# Editing an antibody Fv against a DUF1653 domain-containing protein

The target, a DUF1653 domain-containing protein from Fusobacteriaceae: MKNLWRNKKNGKLYEVLSTAINATNKDDGVIMVLYTIDNRLFVREYNEFLVKFERSEFSSDIVEKLKSEI

The starting Fv, with heavy chain (HC) and light chain (LC) each numbered sequentially: VH: QVQLVQSGAEVKKPGASVKVSCKASGYTFTNQLLNWVRQAPGQGLEWIGWIDMGYDAYKYNEKFKGRVTMTRDTSISTAYMELSRLRSDDTAVYYCATWDNKKRTGNYYWGQGTLVTVSS VL: DIQMTQSPSSLSASVGDRVTITCKASQNIIFFLAWFQQKPGKAPKALIYSIPLLQSGVPSRFSGSGSGTDFTLTISSLQPEDFATYYCQQNEFGRWTFGQGTKLEIK

In silico complex, binder last:
Amino acid sequence: MKNLWRNKKNGKLYEVLSTAINATNKDDGVIMVLYTIDNRLFVREYNEFLVKFERSEFSSDIVEKLKSEI
Amino acid sequence: QVQLVQSGAEVKKPGASVKVSCKASGYTFTNQLLNWVRQAPGQGLEWIGWIDMGYDAYKYNEKFKGRVTMTRDTSISTAYMELSRLRSDDTAVYYCATWDNKKRTGNYYWGQGTLVTVSS
Amino acid sequence: DIQMTQSPSSLSASVGDRVTITCKASQNIIFFLAWFQQKPGKAPKALIYSIPLLQSGVPSRFSGSGSGTDFTLTISSLQPEDFATYYCQQNEFGRWTFGQGTKLEIK
């Protein structure tokens, strides 16, 4: 099941792929979120992601609804 | 450096409400989520939810949805957790806590805890 | 929801012992797991904020490892101040889930 999150500002649905540890000298040890839309990868600091995105309850419901409407 | 100082102990009767405060101090509040966690006597830790100190965002554990309200007053850097329709099994130490996702520290900060006792 | 199960629930050990505490998640974790120490009457204190990363100021005798569903906290040489209750904690995109705790007692 895809881990779908909606950007609160633009309304678009993104898939969260993973978290990662930032290894740059500036931000060594900072936890990042990796997410994607339209085959493009994005990265954002973990707490910022949680403020700006919301987990889509509709992503699971929408997918199941579409499957049931065959 | 973030410091979290909570309001004092409370004694309440069943059916009442309680509002616990948590005053945050430090140099960075942007994208900092303030969590509430409780621990009943002799029990483990139970997450209640979080509120964002910078923006109007929050998330509650569904177990408490409908009874919990988290608010903040940014002018005094204080977060609040209100729990209504109290029951005896709400007796616990209530903590505020935050995880500051920063370079090489990734520090967790916890308030000292607020004992809430619910008894008839 | 992901559930976290710690093993053992309690153990007795002597100063100088090597101690391992296990935490098992009910499903694969694609993000991070933390470890906390708590002494009676005190707030929890983070030891590892994301495996394998130690919280600043934590002695190097503490280490965390694991991935997927199986995680460990190891204390390489137990000290008198290490007798406490230990919790694993998962941060599932803002939702905190704790293990039930492991009480470490002096033998």

All structures and binding outcomes here were computed rather than measured.

## HC N101Q

HC N101, in CDR-H3, packed against target V30, I31 and E45, hydrogen-bonding to E45 and the I31 backbone. Following HC N101Q, the binder was predicted to bind more weakly. The variant could not be placed reliably on the target. Glutamine's extra carbon may have pushed the amide past its partners.

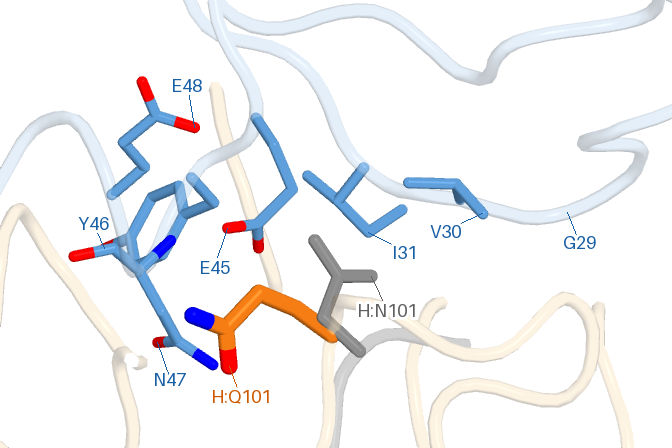
HC N101Q overlaid on the parent pose near target V30, I31 and E45, with the old side chain gray, the new one orange and target residues blue. Here and below, any dashes link polar atoms that lie close in one sampled model; the text follows the consensus of the predictions, so the two can differ.

## HC D52I and LC G94W

HC D52, in CDR-H2, rested against target V51, while LC G94, in CDR-L3, grazed target Y46 and L50. Following HC D52I and LC G94W, the target was expected to be bound worse than by the parent sequence. No dependable pose emerged. Either bulkier side chain could have crowded the target's helix.

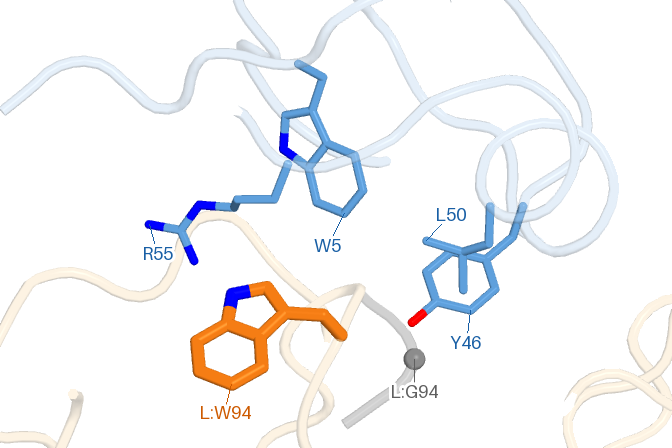
LC G94W with target W5, Y46, L50 and R55.

## LC N91R

LC N91 packed against target Y46 and hydrogen-bonded to it through both backbone and side chain. With arginine there, predicted affinity worsened. The binding geometry became uncertain, suggesting that a long, positive side chain did not suit this close polar contact.

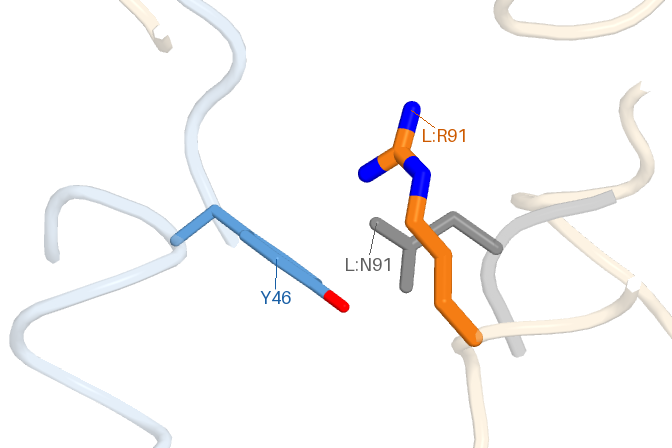
LC N91R beside target Y46.

## HC L33F, HC N101Y and LC F31Y

HC L33 touched target N47 and L50, HC N101 bonded to target I31 and E45, and LC F31 brushed target T19. Adding HC L33F, HC N101Y and LC F31Y was predicted to make binding much weaker. No convincing pose was found. The new HC rings may have overfilled their sites, though no edit was tested separately.

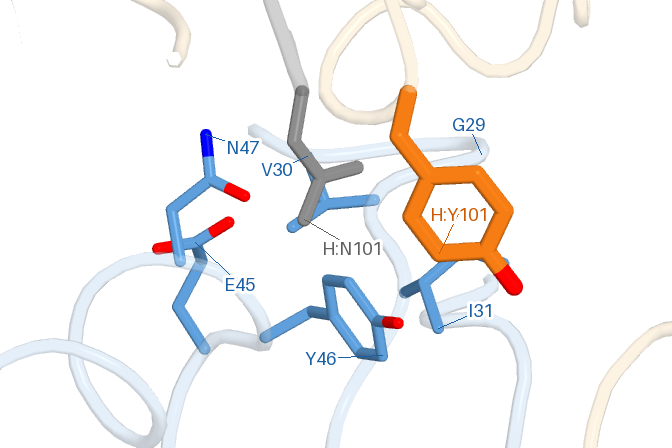
HC N101Y near target V30, I31, E45 and Y46.

## HC N31K

HC N31, in CDR-H1, lay against target N47 and E48. Following HC N31K, the binder was predicted to bind about as strongly as before. Lysine found no lasting partner, even with acidic E48 nearby, and LC F93 lost its packing against target Y46. The asparagine had probably contributed little, and the parent sequence was kept.

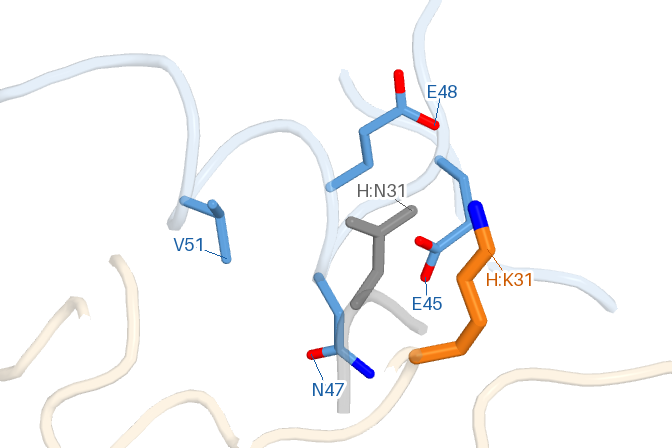
HC N31K near target N47 and E48.

## HC D52L and HC R104V

HC D52 contacted target V51, and HC R104 shared a backbone-to-backbone hydrogen bond with target D28. Following HC D52L and HC R104V, the target was expected to be bound less well than by the parent sequence. The pose was unreliable. Leucine may have been too large beside V51, or valine may have restricted the CDR-H3 backbone.

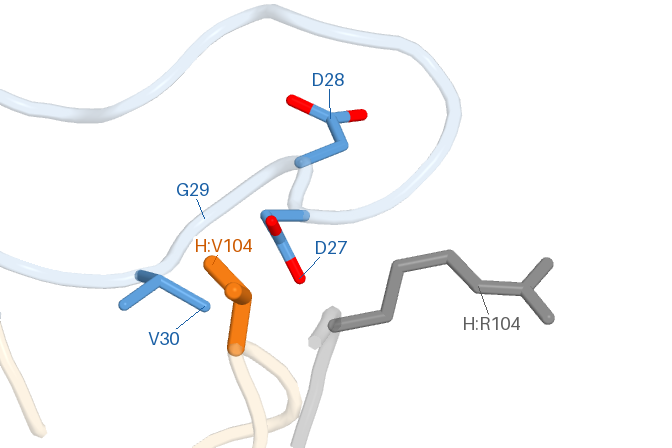
HC R104V overlaid on the parent pose beside target D27, D28 and G29.

## HC N31Y and LC N91D

HC N31 touched target N47 and E48, while LC N91 bonded to target Y46. With HC N31Y and LC N91D, predicted affinity improved, and this variant became the parent sequence.

The tyrosine extended its packing to target V51 and K52, hydrogen-bonding to K52 and, through its backbone, to N47. The aspartate kept the packing and side-chain bond to Y46 but lost the backbone bond. Broader coverage of the helix was a plausible cause, although the edits' effects could not be separated.

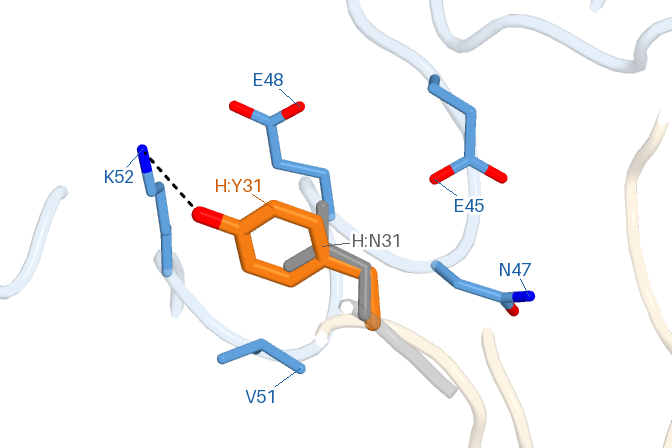
HC N31Y with target N47, E48, V51 and K52.

## HC L33V

HC L33 sat against target N47 and L50. Substituting valine was predicted to make binding weaker. It still touched N47 but no longer reached L50, so leucine's length probably supplied a useful hydrophobic contact.

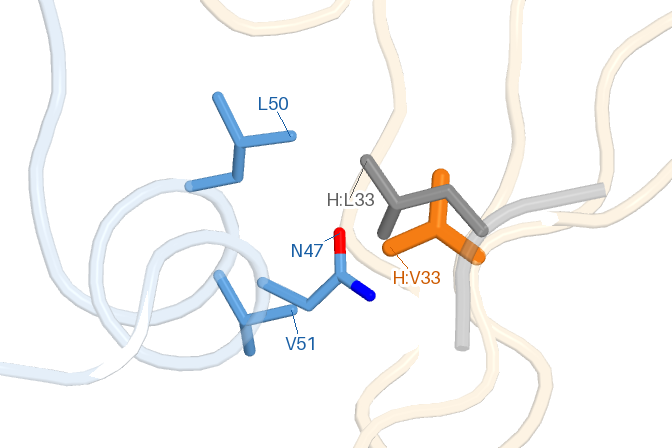
HC L33V near target N47 and L50.

## HC D52A

HC D52 pressed against target V51. Following HC D52A, the binder was predicted to bind more strongly, and the edit was carried forward. Alanine only skimmed V51. HC Y55 gained contact with target K52, while HC Y31 lost its hydrogen bond to that residue. Removing a charge beside a hydrophobic side chain, without adding isoleucine's or leucine's bulk, likely helped.

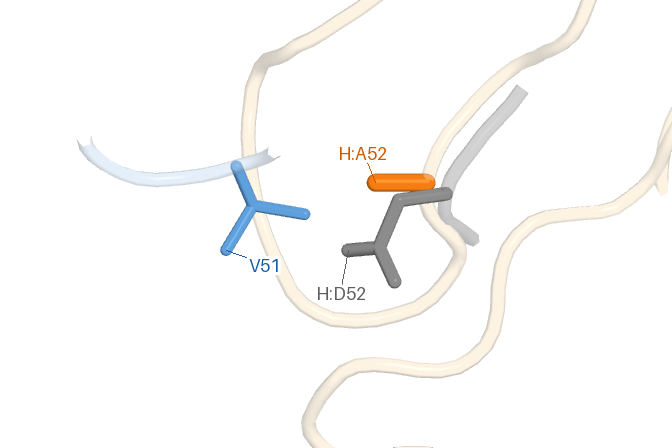
HC D52A beside target V51.

## HC A57V, LC F31Y and LC F93V

HC A57 touched target V51, and LC F31 touched target T19. LC F93 covered target W5, V16, T19, V33, Y46 and L50, with a backbone bond to Y46. Following HC A57V, LC F31Y and LC F93V, the target was expected to be bound worse than by the parent sequence.

HC V57 kept its contact, and LC Y31 added packing against target V16 and hydrogen bonds to N3 and T19. LC V93, however, reached only target W5, F49 and L50. Underfilling this largely hydrophobic patch may have outweighed the gains.

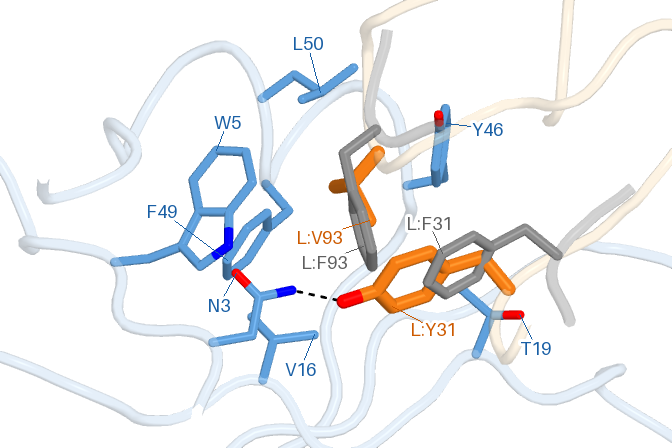
LC F93V and LC F31Y with target N3, W5, V16, T19, Y46 and L50.

## HC N107E

HC N107, in CDR-H3, had no persistent target contact. With glutamate there, predicted affinity was roughly maintained, and the parent sequence stayed. The new charge also found no partner, probably because it lay away from the interface, though LC F93 lost contact with target L50.

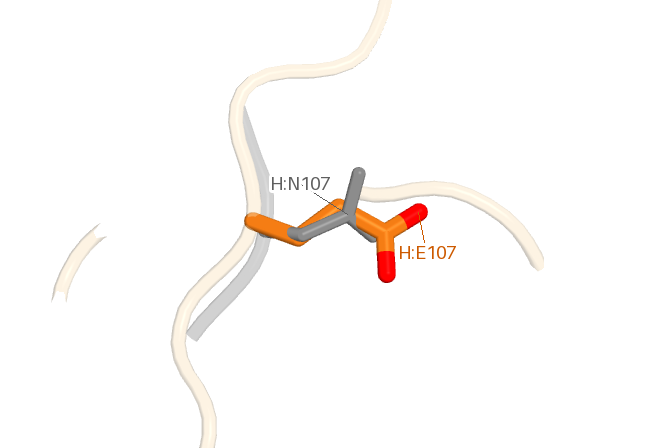
HC N107E, with no target residue close enough to draw.

## HC Y55L and HC N101H

HC Y55 lay against target V51 and K52, and HC N101 still bonded to target I31 and E45. Adding HC Y55L and HC N101H was predicted to weaken binding. Leucine kept only V51. Histidine packed against target I31, Y46 and N47, trading the original hydrogen bonds for a bond to N47. Either edit could have been responsible, but the result fitted a need for asparagine's short reach.

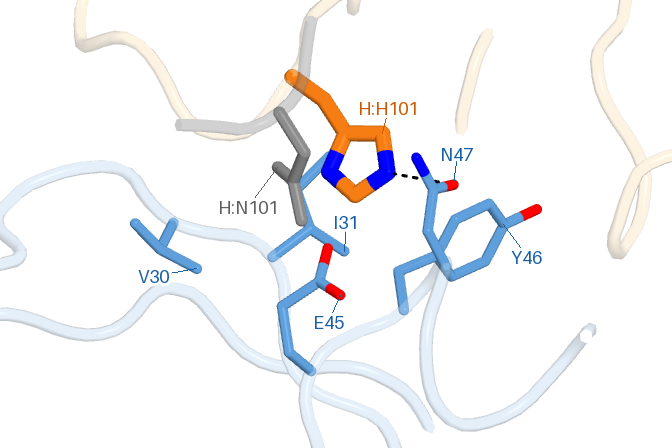
HC N101H with target I31, E45, Y46 and N47.

## HC R104G, LC F32L and LC F93L

HC R104 by now formed a salt bridge with target D28. LC F32 touched target Y46, and LC F93 occupied the patch around target W5, V16 and V33. Following HC R104G, LC F32L and LC F93L, the binder was predicted to bind more strongly, and all three edits entered the parent sequence.

Glycine gave up the salt bridge, and LC E92 lost its own with target R55. LC L32 reached target T19, I31 and Y46, while LC L93 retained W5, V16, V33 and Y46. LC F31 gained target V16, and LC Y49 gained target I31. The leucines may have let the light chain settle closer, but no edit could be credited alone.

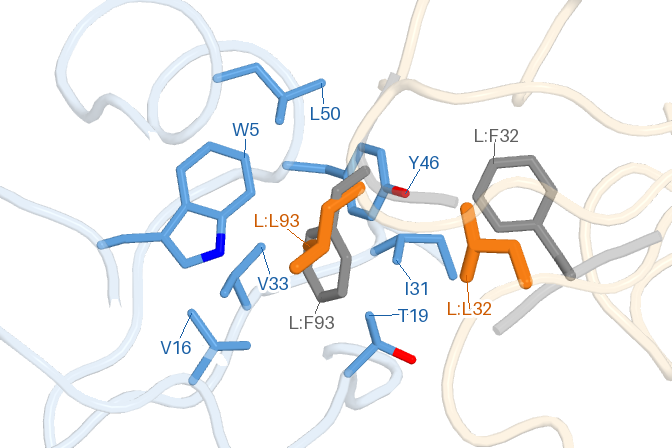
LC F93L and LC F32L with target W5, V16, T19, I31, V33 and Y46.

## LC I30Y and LC G94Y

LC I30 lightly touched target L17, S18 and T19, and the LC G94 backbone bonded to target Y46. Following LC I30Y and LC G94Y, the target was expected to be bound far worse than by the parent sequence.

LC Y30 packed against target L17 and S18. LC Y94 met target W5 and hydrogen-bonded to R55, but lost the Y46 bond. Backbone bonds from HC D56 to target K8 and HC W99 to target N47 also disappeared, suggesting that the added bulk shifted the whole binder.

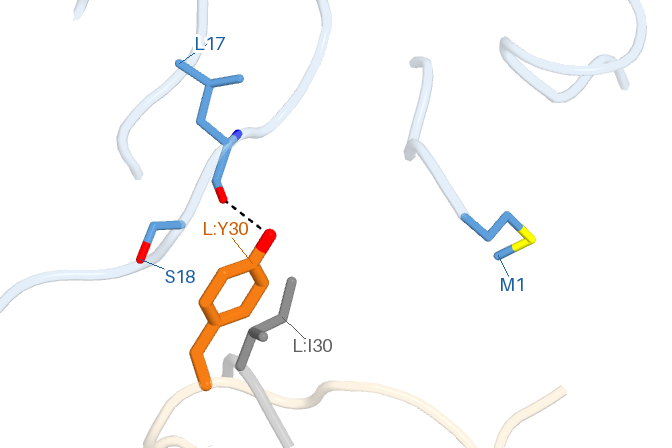
LC I30Y near target M1, L17 and S18.

## LC L32I, LC Y49F and LC L93E

LC L32 touched target T19, I31 and Y46. Framework residue LC Y49 touched target I31 and bonded to the G29 backbone, while LC L93 filled the hydrophobic patch. With LC L32I, LC Y49F and LC L93E, predicted affinity worsened sharply.

Isoleucine and phenylalanine kept only I31, the G29 bond vanishing with the hydroxyl. Glutamate formed a salt bridge with target R55 but stopped packing against V16, V33 and Y46. The new charge pair apparently could not repay these combined losses.

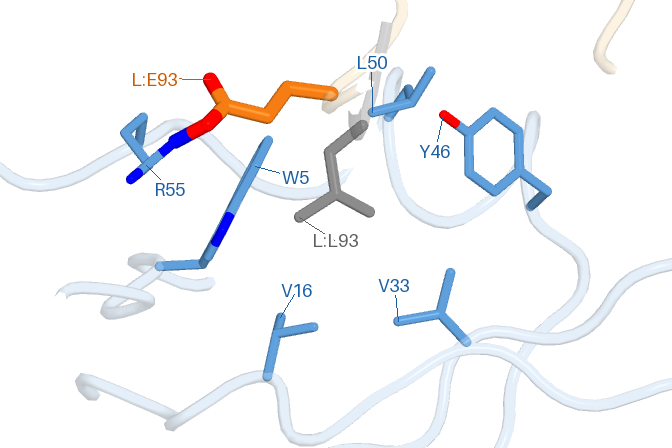
LC L93E with target W5, V16, V33, Y46 and R55.

## HC Y31R and HC W50M

HC Y31 spanned target N47, E48, V51 and K52, and HC W50 rested on target L50. Adding HC Y31R and HC W50M was predicted to make binding weaker. Neither replacement held a stable contact, and HC A57 lost target V51. Flexible chains were probably poor substitutes for broad rings against this helix.

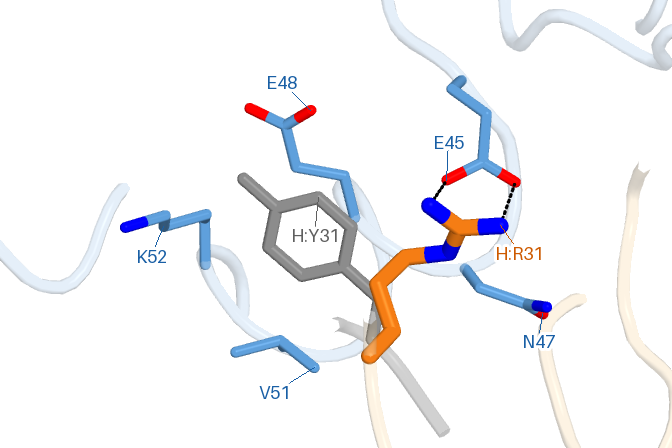
HC Y31R near target N47, E48, V51 and K52.

## LC Q55E and LC E92D

LC Q55, in CDR-L2, made no lasting contact, and LC E92 grazed target Y46 and R55. Following LC Q55E and LC E92D, the binder was predicted to bind about as strongly as before, so neither edit was kept.

LC E55 remained unpartnered, while LC D92 gained a salt bridge and a backbone bond to target R55. These gains may have been offset as LC R95 approached the like-charged R55 and LC G94 lost its bond to target Y46.

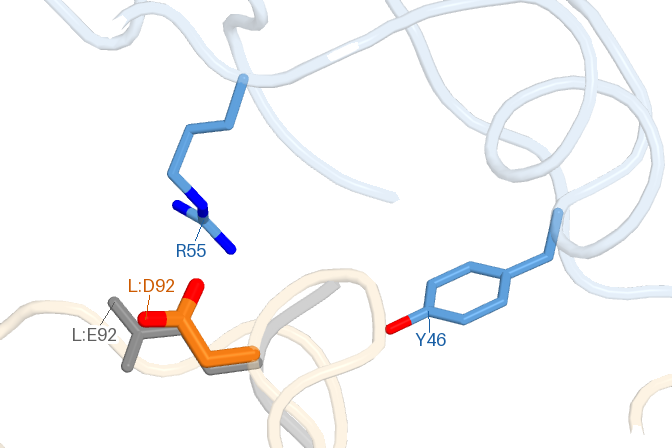
LC E92D with target Y46 and R55.

## The final design and what the target wants

The best design carried HC N31Y, D52A and R104G with LC F32L, N91D and F93L. It had a confidently modelled interface and was predicted to bind far better than the start.

Its sequence: VH: QVQLVQSGAEVKKPGASVKVSCKASGYTFTYQLLNWVRQAPGQGLEWIGWIAMGYDAYKYNEKFKGRVTMTRDTSISTAYMELSRLRSDDTAVYYCATWDNKKGTGNYYWGQGTLVTVSS VL: DIQMTQSPSSLSASVGDRVTITCKASQNIIFLLAWFQQKPGKAPKALIYSIPLLQSGVPSRFSGSGSGTDFTLTISSLQPEDFATYYCQQDELGRWTFGQGTKLEIK

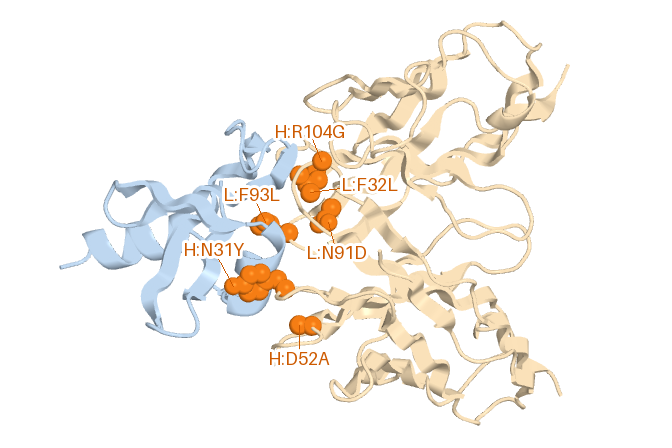
The final complex, with the target pale blue, the binder pale orange and side chains that differ from the start as orange spheres.

Along the target's N47–K52 helical face, the predictions favored rings at HC 31, 50 and 55, leucine at HC 33 and a small, uncharged alanine at HC 52. Around target Y46 and the neighboring hydrophobic strands, they favored HC W99, leucines at LC 32 and 93, a short hydrogen-bonding side chain at LC 91 and glycine at LC 94. HC N101 and LC Y49 supplied hydrogen bonds to the target backbone at I31 and G29. Several of these preferences rested on combined edits and were therefore less certain.

The predictions argued against enlarging HC 101, adding bulk at HC 52 or LC 94, shortening HC 33, and placing arginine at LC 91 or valine or glutamate at LC 93. Salt bridges to target D28 and R55 appeared dispensable, with the computed outcomes favoring well-fitted packing and preserved hydrogen bonds over added charge pairs.